User: The surface to be covered is a patch of loops and neighbouring strands on small ribosomal subunit protein uS17 from Synechococcus sp., and the binder is an antibody Fv.

The target: MAVKERVGTVVSDKMEKTVVVAVENRFPHPIYKKTVSRTTRYKVHDEDNRCQVGDRVRITETRPLSRSKRWAVAEIMTTKSGS

The starting design: VH: EVQLVQSGAEVKKPGASVKVSCKASGYTFTTYLMYWVRQAPGQGLEWIGEIDPEDSGTNFNEKFKSRATLTVDTSTSTAYLELSSLRSEDTAVYYCARGRTMQYWGQGTLVTVSS VL: DIQMTQSPSSLSASVGDRVTITCKASQNVSKILAWFQQKPGKAPKGLIRSAYILESGVPSRFSGSGSGTDFTLTISSLQPEDFATYYCQQYDSKPQTFGQGTKVEIK

Co-folded model of the target and the binder:
Amino acid sequence: MAVKERVGTVVSDKMEKTVVVAVENRFPHPIYKKTVSRTTRYKVHDEDNRCQVGDRVRITETRPLSRSKRWAVAEIMTTKSGS
Amino acid sequence: EVQLVQSGAEVKKPGASVKVSCKASGYTFTTYLMYWVRQAPGQGLEWIGEIDPEDSGTNFNEKFKSRATLTVDTSTSTAYLELSSLRSEDTAVYYCARGRTMQYWGQGTLVTVSS
Amino acid sequence: DIQMTQSPSSLSASVGDRVTITCKASQNVSKILAWFQQKPGKAPKGLIRSAYILESGVPSRFSGSGSGTDFTLTISSLQPEDFATYYCQQYDSKPQTFGQGTKVEIK
């Protein structure tokens, strides 16, 4: 069973064992054909408080940990990414 | 580059107050919590508290809660620690540090409390 | 409050030695533990977060391990610039607390 994955940037690490990850989706505008983007923010479980703001992370969908937390950090891909 | 630049050394008498500043640059000030830690001469590190510059929300070590005030000025990207009712045991270097892993630290501010 | 106890309080070592510093928490802190290095007159510098993750720019001779209550910082081959005081810190619960420090001196 394939698990849903996303790649994004940590934008908040202020909560205990939880980070906010911004995932950018890019697509051509249907009329203007220029690339546009939409950013979705996810609450992501970070069991060991290992992420910090600016990290590029891979997140995976998990069983619901709370009403708003259905994702967990799978991998920290880079640290100290600029934002 | 990220920098935290603190105000200069202070000499105070017991019972007075001190206000230490920490000016941040090189990042978006409101993105990270700011922490305050102190170190008495020849001693280890002691966590004072934290402030979220986005909403001024704070948490304190209970030891300091009645005497410490943390504030921010987002227009100047500056955090402040005020400690009142100073005692000789408050003599220490006071540090600001950014982020929950405290990766970036100010240079420290020596506060000396003596009669 | 969670008390952090480091061992030893100080040690003397030679360049090239393997150095091990331990840190014991009075309660389970999972892996939510950091290590810092401090040289005289300087602010602390972060070495390791989450018990085992090296901070950016930290040499690979530094490593951390442990979970729960018992943690270890290891320097595999001590270098002249590593003579400093080392602190562990739990940041699992508030107030965050530090160990009393371990001074590493040149022999």
């Amino acid at each position: 069973m394939a698990v849903k994955e996303r790649v994004g940037t940590v934008v908040s690490d202020k909560m205990e064992k939880t980070v906010v990850v911004a995932v950018e989706n890019r697509f051509p505008h249907p009329i203007y054909k220029k690339t546009v983007s939409r950013t979705t923010r996810y609450k992501v479980h970070d069991e060991d408080n290992r992420c910090q703001v600016g990290d590029r992370v891979r997140i995976t969908e998990t069983r619901p940990l709370s009403r708003s937390k259905r994702w967990a950090v799978a991998e920290i891909m880079t640290t100290k990414s600029g934002s | 580059e990220v920098q935290l630049v603190q105000s200069g050394a202070e000499v105070k008498k017991p019972g007075a107050s001190v206000k230490v500043s920490c000016k941040a640059s090189g990042y978006t000030f409101t993105t990270y919590l700011m922490y305050w830690v102190r170190q008495a001469p020849g001693q280890g590190l002691e966590w004072i508290g934290e402030i979220d510059p986005e909403d001024s929300g704070t948490n304190f070590n209970e030891k300091f809660k009645s005497r410490a005030t943390l504030t921010v000025d987002t227009s100047t990207s500056t955090a402040y620690l005020e400690l009142s009712s100073l005692r000789s045991e408050d003599t220490a270097v006071y540090y600001c540090a950014r982020g929950r892993t405290m990766q970036y630290w100010g240079q420290g501010t020596l506060v000396t409390v003596s009669s | 409050d969670i008390q952090m106890t480091q061992s030893p309080s100080s040690l003397s070592a030679s360049v090239g030695d393997r150095v091990t510093i331990t840190c014991k928490a009075s309660q389970n802190v999972s892996k939510i533990l950091a290590w810092f290095q401090q040289k005289p007159g300087k602010a602390p510098k972060g070495l390791i977060r989450s018990a085992y993750i090296l901070e950016s720019g930290v040499p690979s001779r530094f490593s951390g391990s442990g979970s729960g209550t018992d943690f270890t910082l290891t320097i595999s081959s001590l270098q002249p610039e590593d003579f400093a005081t080392y602190y562990c810190q739990q940041y699992d619960s508030k107030p965050q607390t530090f160990g009393q420090g371990t001074k590493v001196e040149i022999k």

How should I read the trials?

Advisor: Every structure and outcome here is computed, and none is measured. H: and L: mark the binder's heavy and light chains, each numbered sequentially rather than by an antibody scheme. Unprefixed residues belong to the target.

User: What does the first trial, L:Ser30Arg in CDR-L1, do?

Advisor: It ranks lower than the start. Neither design has a reliable placement on the target, so contacts cannot say why.

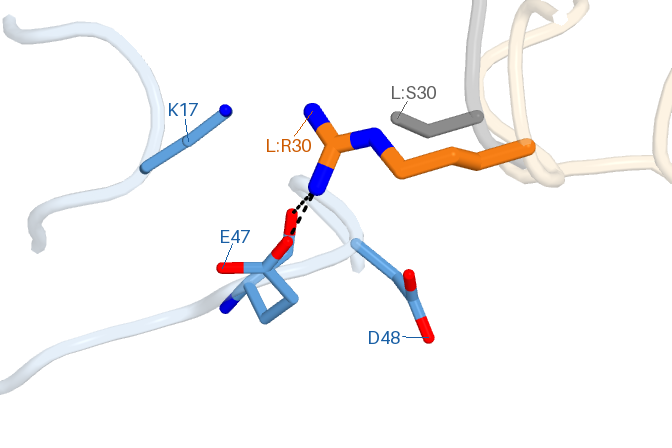
L:Ser30Arg near Lys17, Glu47 and Asp48, with the old side chain gray, the new one orange and target residues blue. These views use one predicted model apiece and draw its polar contacts as dashes; the discussion ignores those that don't recur across predictions.

User: And L:Ile53Thr with L:Tyr91Arg?

Advisor: The ranking hardly moves. The placement stays uncertain, and the start remains the running best.

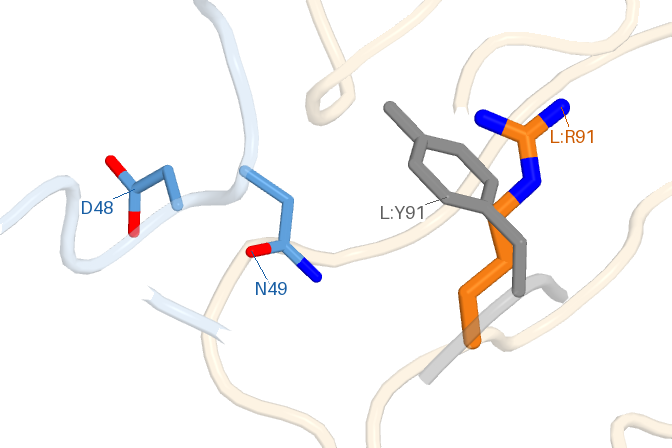
L:Tyr91Arg with Asp48 and Asn49.

User: Next come H:Tyr32Met, H:Gln103Arg, L:Ile53Leu and L:Glu55Gln.

Advisor: These rank far higher, and all four carry forward. A credible complex now appears. H:Met32 in CDR-H1 rests against Val53, and L:Gln55 in CDR-L2 hydrogen-bonds to Gln52. H:Arg103 grazes Gln52, while L:Leu53 brushes Arg50 and Ile76. Methionine suits a hydrophobic partner, and losing a glutamate may help on a patch with several acids, but no substitution can take the credit alone.

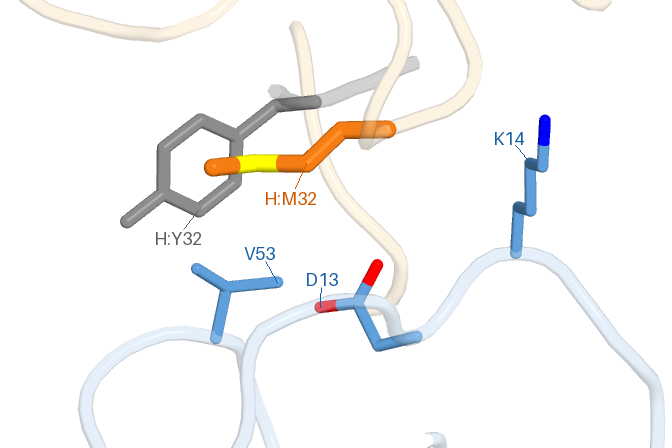
H:Tyr32Met with Asp13, Lys14 and Val53.

User: What about H:Arg100Ile with L:Tyr91His?

Advisor: The pair ranks far lower, with no dependable placement. In the running best, H:Arg100 in CDR-H3 forms a salt bridge with Asp46 and hydrogen-bonds to Asn49 and the backbone of Asp13, Met15, Thr18 and Cys51. Isoleucine's side chain can make none of these bonds. L:Tyr91 only skims Asn49, so the arginine is the likelier loss.

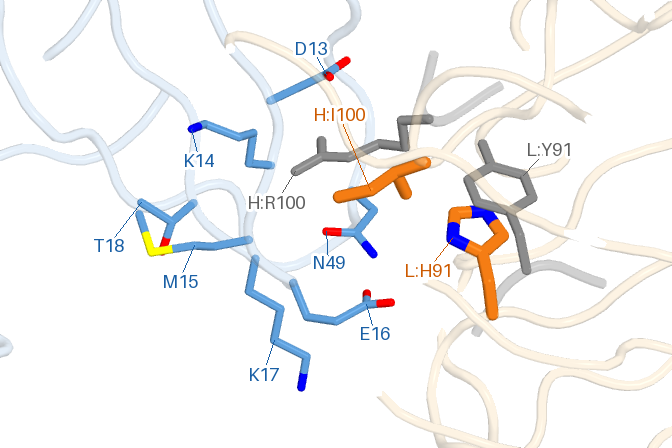
H:Arg100Ile and L:Tyr91His with the stretch from Asp13 to Thr18 and with Asn49.

User: How do H:Met32Asn, H:Arg103Gln, L:Arg49Gln and L:Tyr52Asp fare?

Advisor: They rank far lower, and the arrangement becomes uncertain. L:Arg49, a framework residue, normally pairs with Asp55, bonds to the Arg50 backbone and lies against Gln52. Glutamine lacks its charge, and asparagine is a poorer partner than methionine for Val53. Either loss could matter, while the other two positions have only faint contacts.

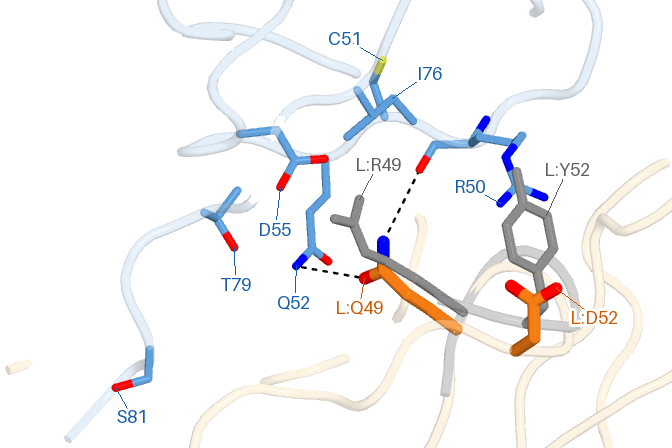
L:Arg49Gln and L:Tyr52Asp with Arg50, Gln52, Asp55 and Ile76.

User: And L:Lys31Gly alone?

Advisor: It ranks far lower. Neither residue makes a lasting target contact, though H:Arg100 loses its bond to the Thr18 backbone. Glycine may loosen CDR-L1, or the positive charge may help at a distance, but the contacts leave the size of the drop unexplained.

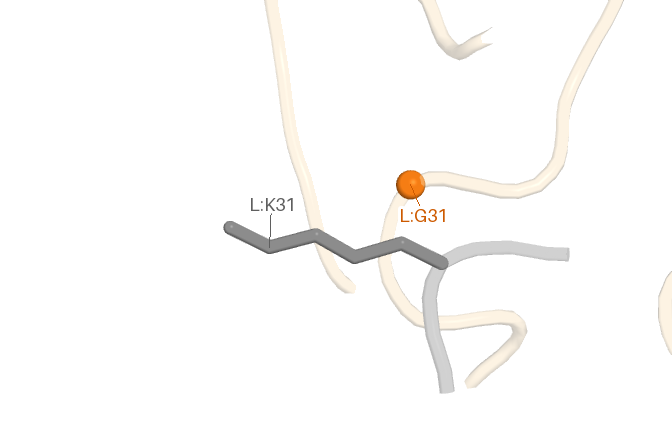
L:Lys31Gly, with no target residue close enough to draw.

User: What happens with H:Met32Tyr, H:Arg100Ser, L:Tyr52Ser and L:Leu54His?

Advisor: The design falls far lower and has no clear placement. Serine is too short to span the arginine's partners, which is the most plausible cause. The others alter the Val53 contact, a light touch on Arg50 and a position with no stable contact.

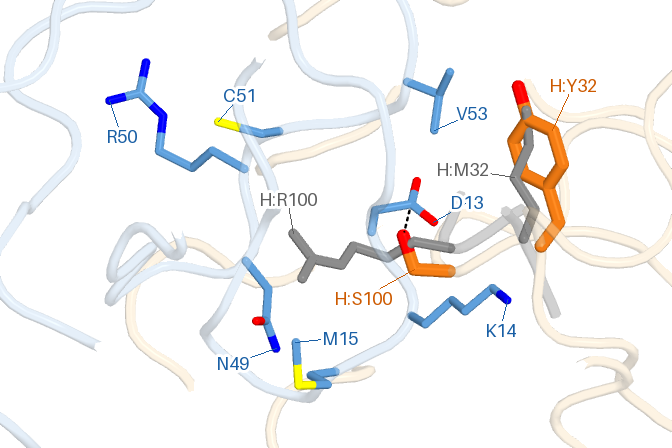
H:Arg100Ser and H:Met32Tyr with Asp13, Met15, Asn49, Cys51 and Val53.

User: What of L:Ser30Thr with L:Leu53Phe?

Advisor: This also ranks far lower, with the placement in doubt. The old residues only brush the target, L:Ser30 at Asp48 and L:Leu53 at Arg50 and Ile76. A phenyl ring may crowd that edge, though the threonine cannot be cleared.

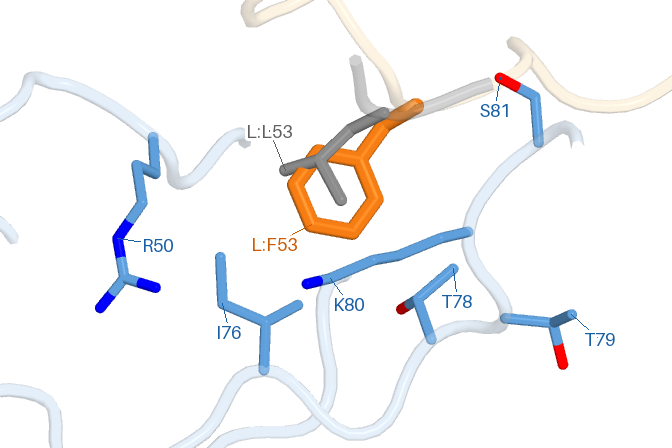
L:Leu53Phe with Arg50, Ile76 and Thr78 to Ser81.

User: And L:Leu54Ile with L:Tyr91Arg?

Advisor: They rank lower. L:Arg91 in CDR-L3 trades a faint Asn49 contact for a salt bridge with Glu16, while position 54 stays out of steady contact. Contacts appear elsewhere with Gln52, Gly82 and Ser83, but H:Arg100 loses backbone bonds to Asp13 and Thr18, and H:Thr31 loses its bond to Ser12. The gains seem to come at the centre's expense.

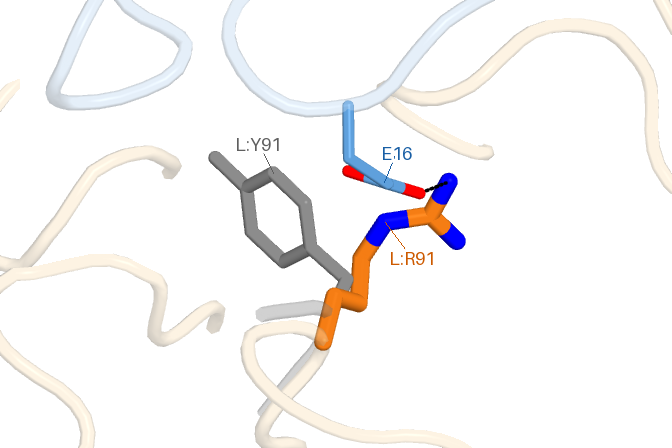
L:Tyr91Arg with Glu16, the old binder laid onto the new pose.

User: Next are H:Asp52Tyr, L:Ser50Phe, L:Leu53Ile and L:Asp92Lys.

Advisor: The set ranks far lower, without a trustworthy complex. Tyrosine cannot keep the salt bridge from H:Asp52 in CDR-H2 to Lys14, and phenylalanine puts bulk where L:Ser50 bonds to the Arg50 backbone. Both are plausible causes, since the other two positions make only marginal contacts.

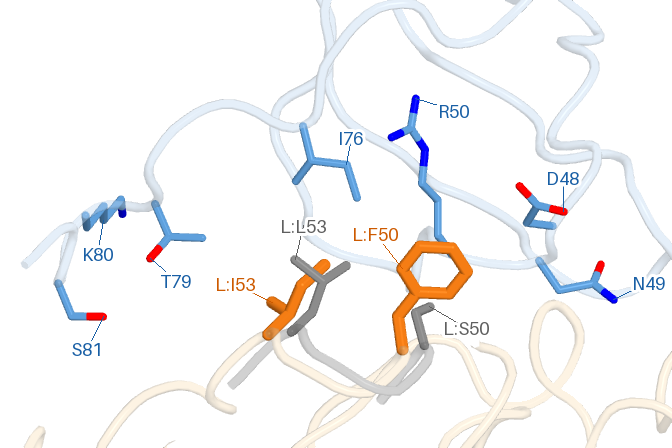
L:Ser50Phe and L:Leu53Ile with Asp48, Asn49, Arg50 and Ile76.

User: How about H:Met32Tyr, H:Thr101Tyr, H:Arg103Glu and L:Asp92Tyr?

Advisor: Together they rank lower. H:Tyr101 replaces threonine's bond to Gln52 with packing along Asn49 to Gln52 and bonds to that loop's backbone. H:Tyr32 still meets Val53, H:Glu103 loses touch with Gln52, and L:Tyr92 skims Glu16 and Lys17. Meanwhile, the bonds from H:Arg100 to Cys51 and H:Thr31 to Ser12 disappear. The large ring may compete with the arginine for the same loop.

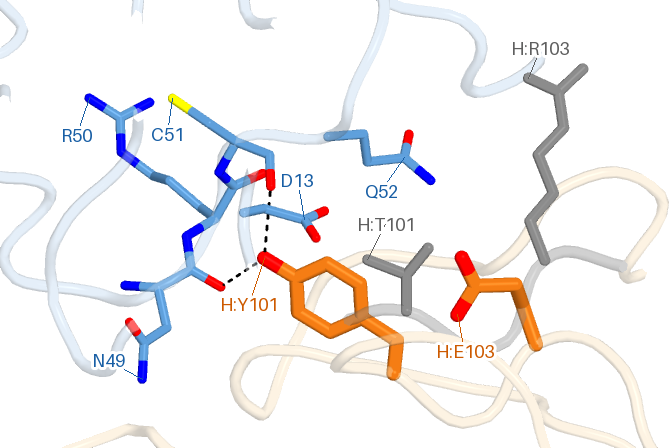
H:Thr101Tyr and H:Arg103Glu with Asp13 and Asn49 to Gln52.

User: And H:Gly99Leu with L:Leu53Arg?

Advisor: Far lower, with no settled placement. H:Gly99 lies close to Asp13 and just before H:Arg100, where a side chain could distort CDR-H3. L:Arg53 would also bring like charge toward Arg50. The trial cannot separate these possibilities.

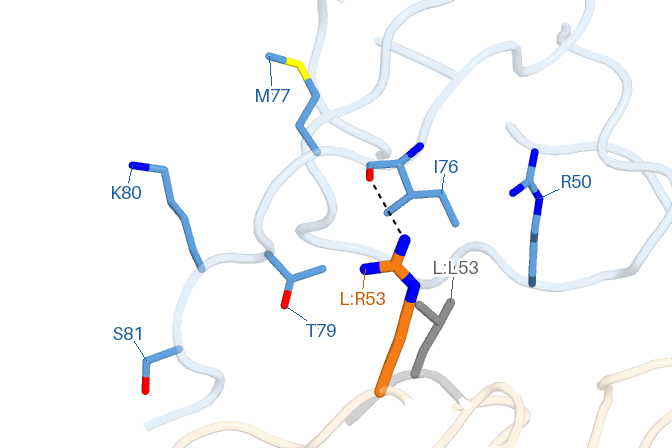
L:Leu53Arg with Arg50, Ile76, Met77 and Lys80.

User: What does L:Gln96Arg do?

Advisor: It ranks higher and joins the running best. This CDR-L3 position has no persistent target contact before or after. Elsewhere, L:Leu54 gains contact with Gly82 and L:Ser50 loses its bond to Arg50. The benefit looks indirect, perhaps through charge or loop shape.

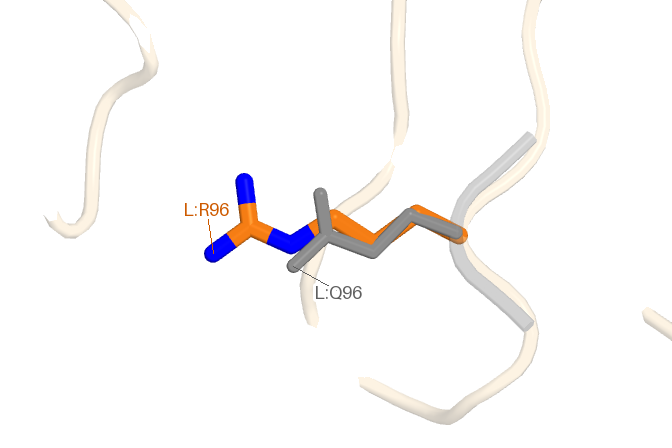
L:Gln96Arg, with no target residue near enough to show.

User: What about H:Arg100Tyr, L:Ile32Ser, L:Tyr52His and L:Gln55Ser?

Advisor: These drop the design far lower and leave its position unresolved. Tyrosine offers neither arginine's charge nor its several hydrogen-bond donors. The serines also shorten the side chains that lie against Asp48 and Asn49 and bond to Gln52, so several losses may add up.

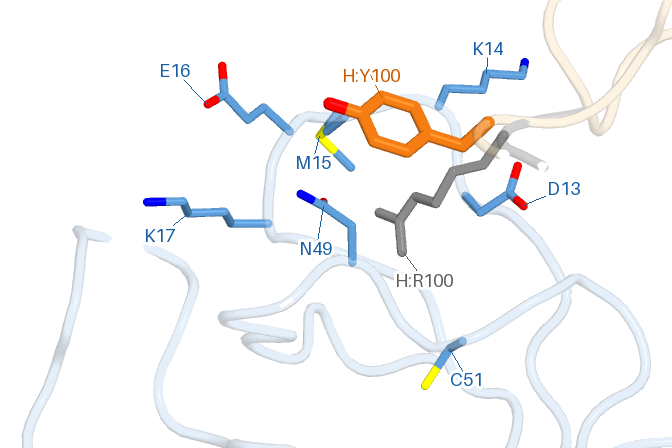
H:Arg100Tyr with Asp13 to Lys17, Asn49 and Cys51.

User: And H:Arg100His, L:Tyr52Phe, L:Leu54Ile and L:Tyr91Arg?

Advisor: They rank far lower. H:His100 still sits against Asp13 and Asn49 and bonds to the Cys51 backbone, but the Asp46 salt bridge and the other hydrogen bonds are gone. The light-chain replacements make glancing contacts at most. Filling the arginine's place is apparently not enough without its reach and charge.

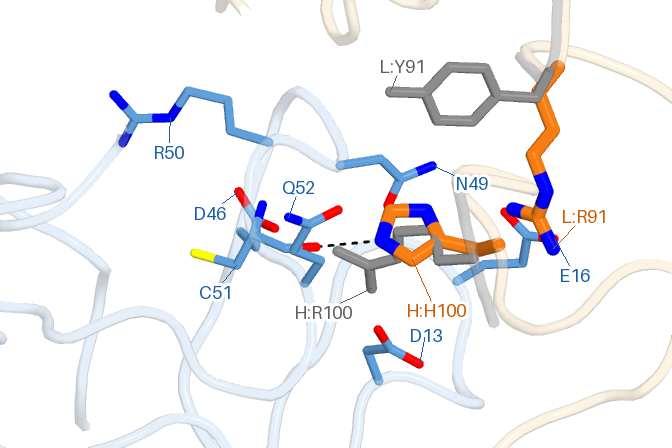
H:Arg100His and L:Tyr91Arg with Asp13, Glu16, Asp46, Asn49 and Cys51.

User: How does H:Arg98Leu with L:Ile32Lys do?

Advisor: The pair ranks higher, and both carry forward. L:Lys32 in CDR-L1 keeps the packing against Asp48 and Asn49 and brings positive charge near an acid, though no salt bridge appears. Position 98 has no steady contact either way. H:Thr31 gains packing with Ser12 and a backbone bond to Asp13, while L:Leu54 leaves Gly82. Either substitution could be responsible.

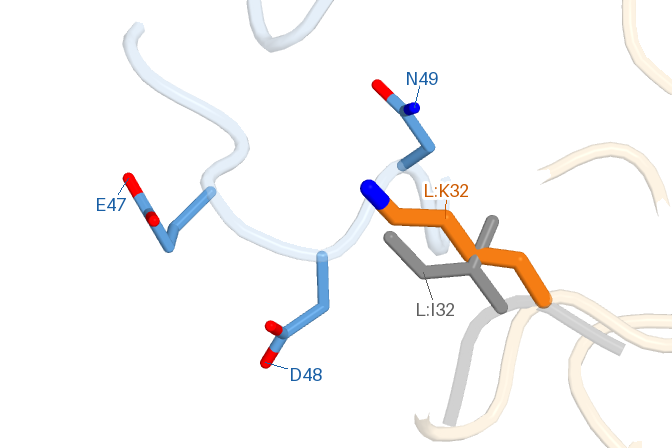
L:Ile32Lys with Glu47, Asp48 and Asn49.

User: And L:Tyr52Val?

Advisor: It ranks about level, so tyrosine stays. Valine gives up only a slight touch on Arg50, suggesting that the ring contributes little.

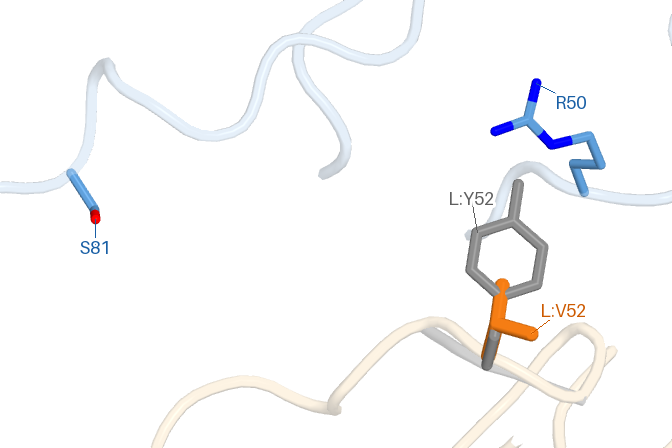
L:Tyr52Val with Arg50 and Ser81.

User: Which design is best overall?

Advisor: The one carrying H:Tyr32Met, H:Arg98Leu, H:Gln103Arg, L:Ile32Lys, L:Ile53Leu, L:Glu55Gln and L:Gln96Arg. It ranks far higher than the start, with a moderately confident predicted interface.

Its sequence: VH: EVQLVQSGAEVKKPGASVKVSCKASGYTFTTMLMYWVRQAPGQGLEWIGEIDPEDSGTNFNEKFKSRATLTVDTSTSTAYLELSSLRSEDTAVYYCALGRTMRYWGQGTLVTVSS VL: DIQMTQSPSSLSASVGDRVTITCKASQNVSKKLAWFQQKPGKAPKGLIRSAYLLQSGVPSRFSGSGSGTDFTLTISSLQPEDFATYYCQQYDSKPRTFGQGTKVEIK

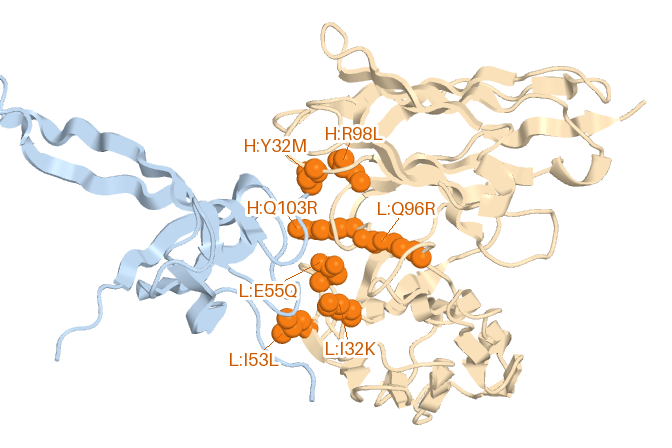
The whole final complex, with the target pale blue, the binder pale orange and side chains that differ from the start as orange spheres.

User: What does this target want from a binder?

Advisor: The predictions favor an arginine at H:100, reaching Asp46 and bonding to the backbone of both target loops. Every design replacing it ranks far lower, although each carries other substitutions too.

Around it, they favor acids at H:52 and H:54 for Lys14, with H:Leu33 alongside, and an arginine at L:49 for Asp55. Neutral polar side chains at H:101 and L:55 bond to Gln52, methionine at H:32 covers Val53, and lysine at L:32 lies against Asp48 and Asn49. The backbone of H:Thr30 and H:Thr31 holds the stretch from Ser12 to Lys14. L:Lys31 and L:Arg96 are favored even without direct contact.

They argue against glycine at L:31 and, less certainly, extra bulk at H:99, H:101, L:50 and L:53. Above all, avoid gaining peripheral contacts at the cost of the bonds made by H:Arg100.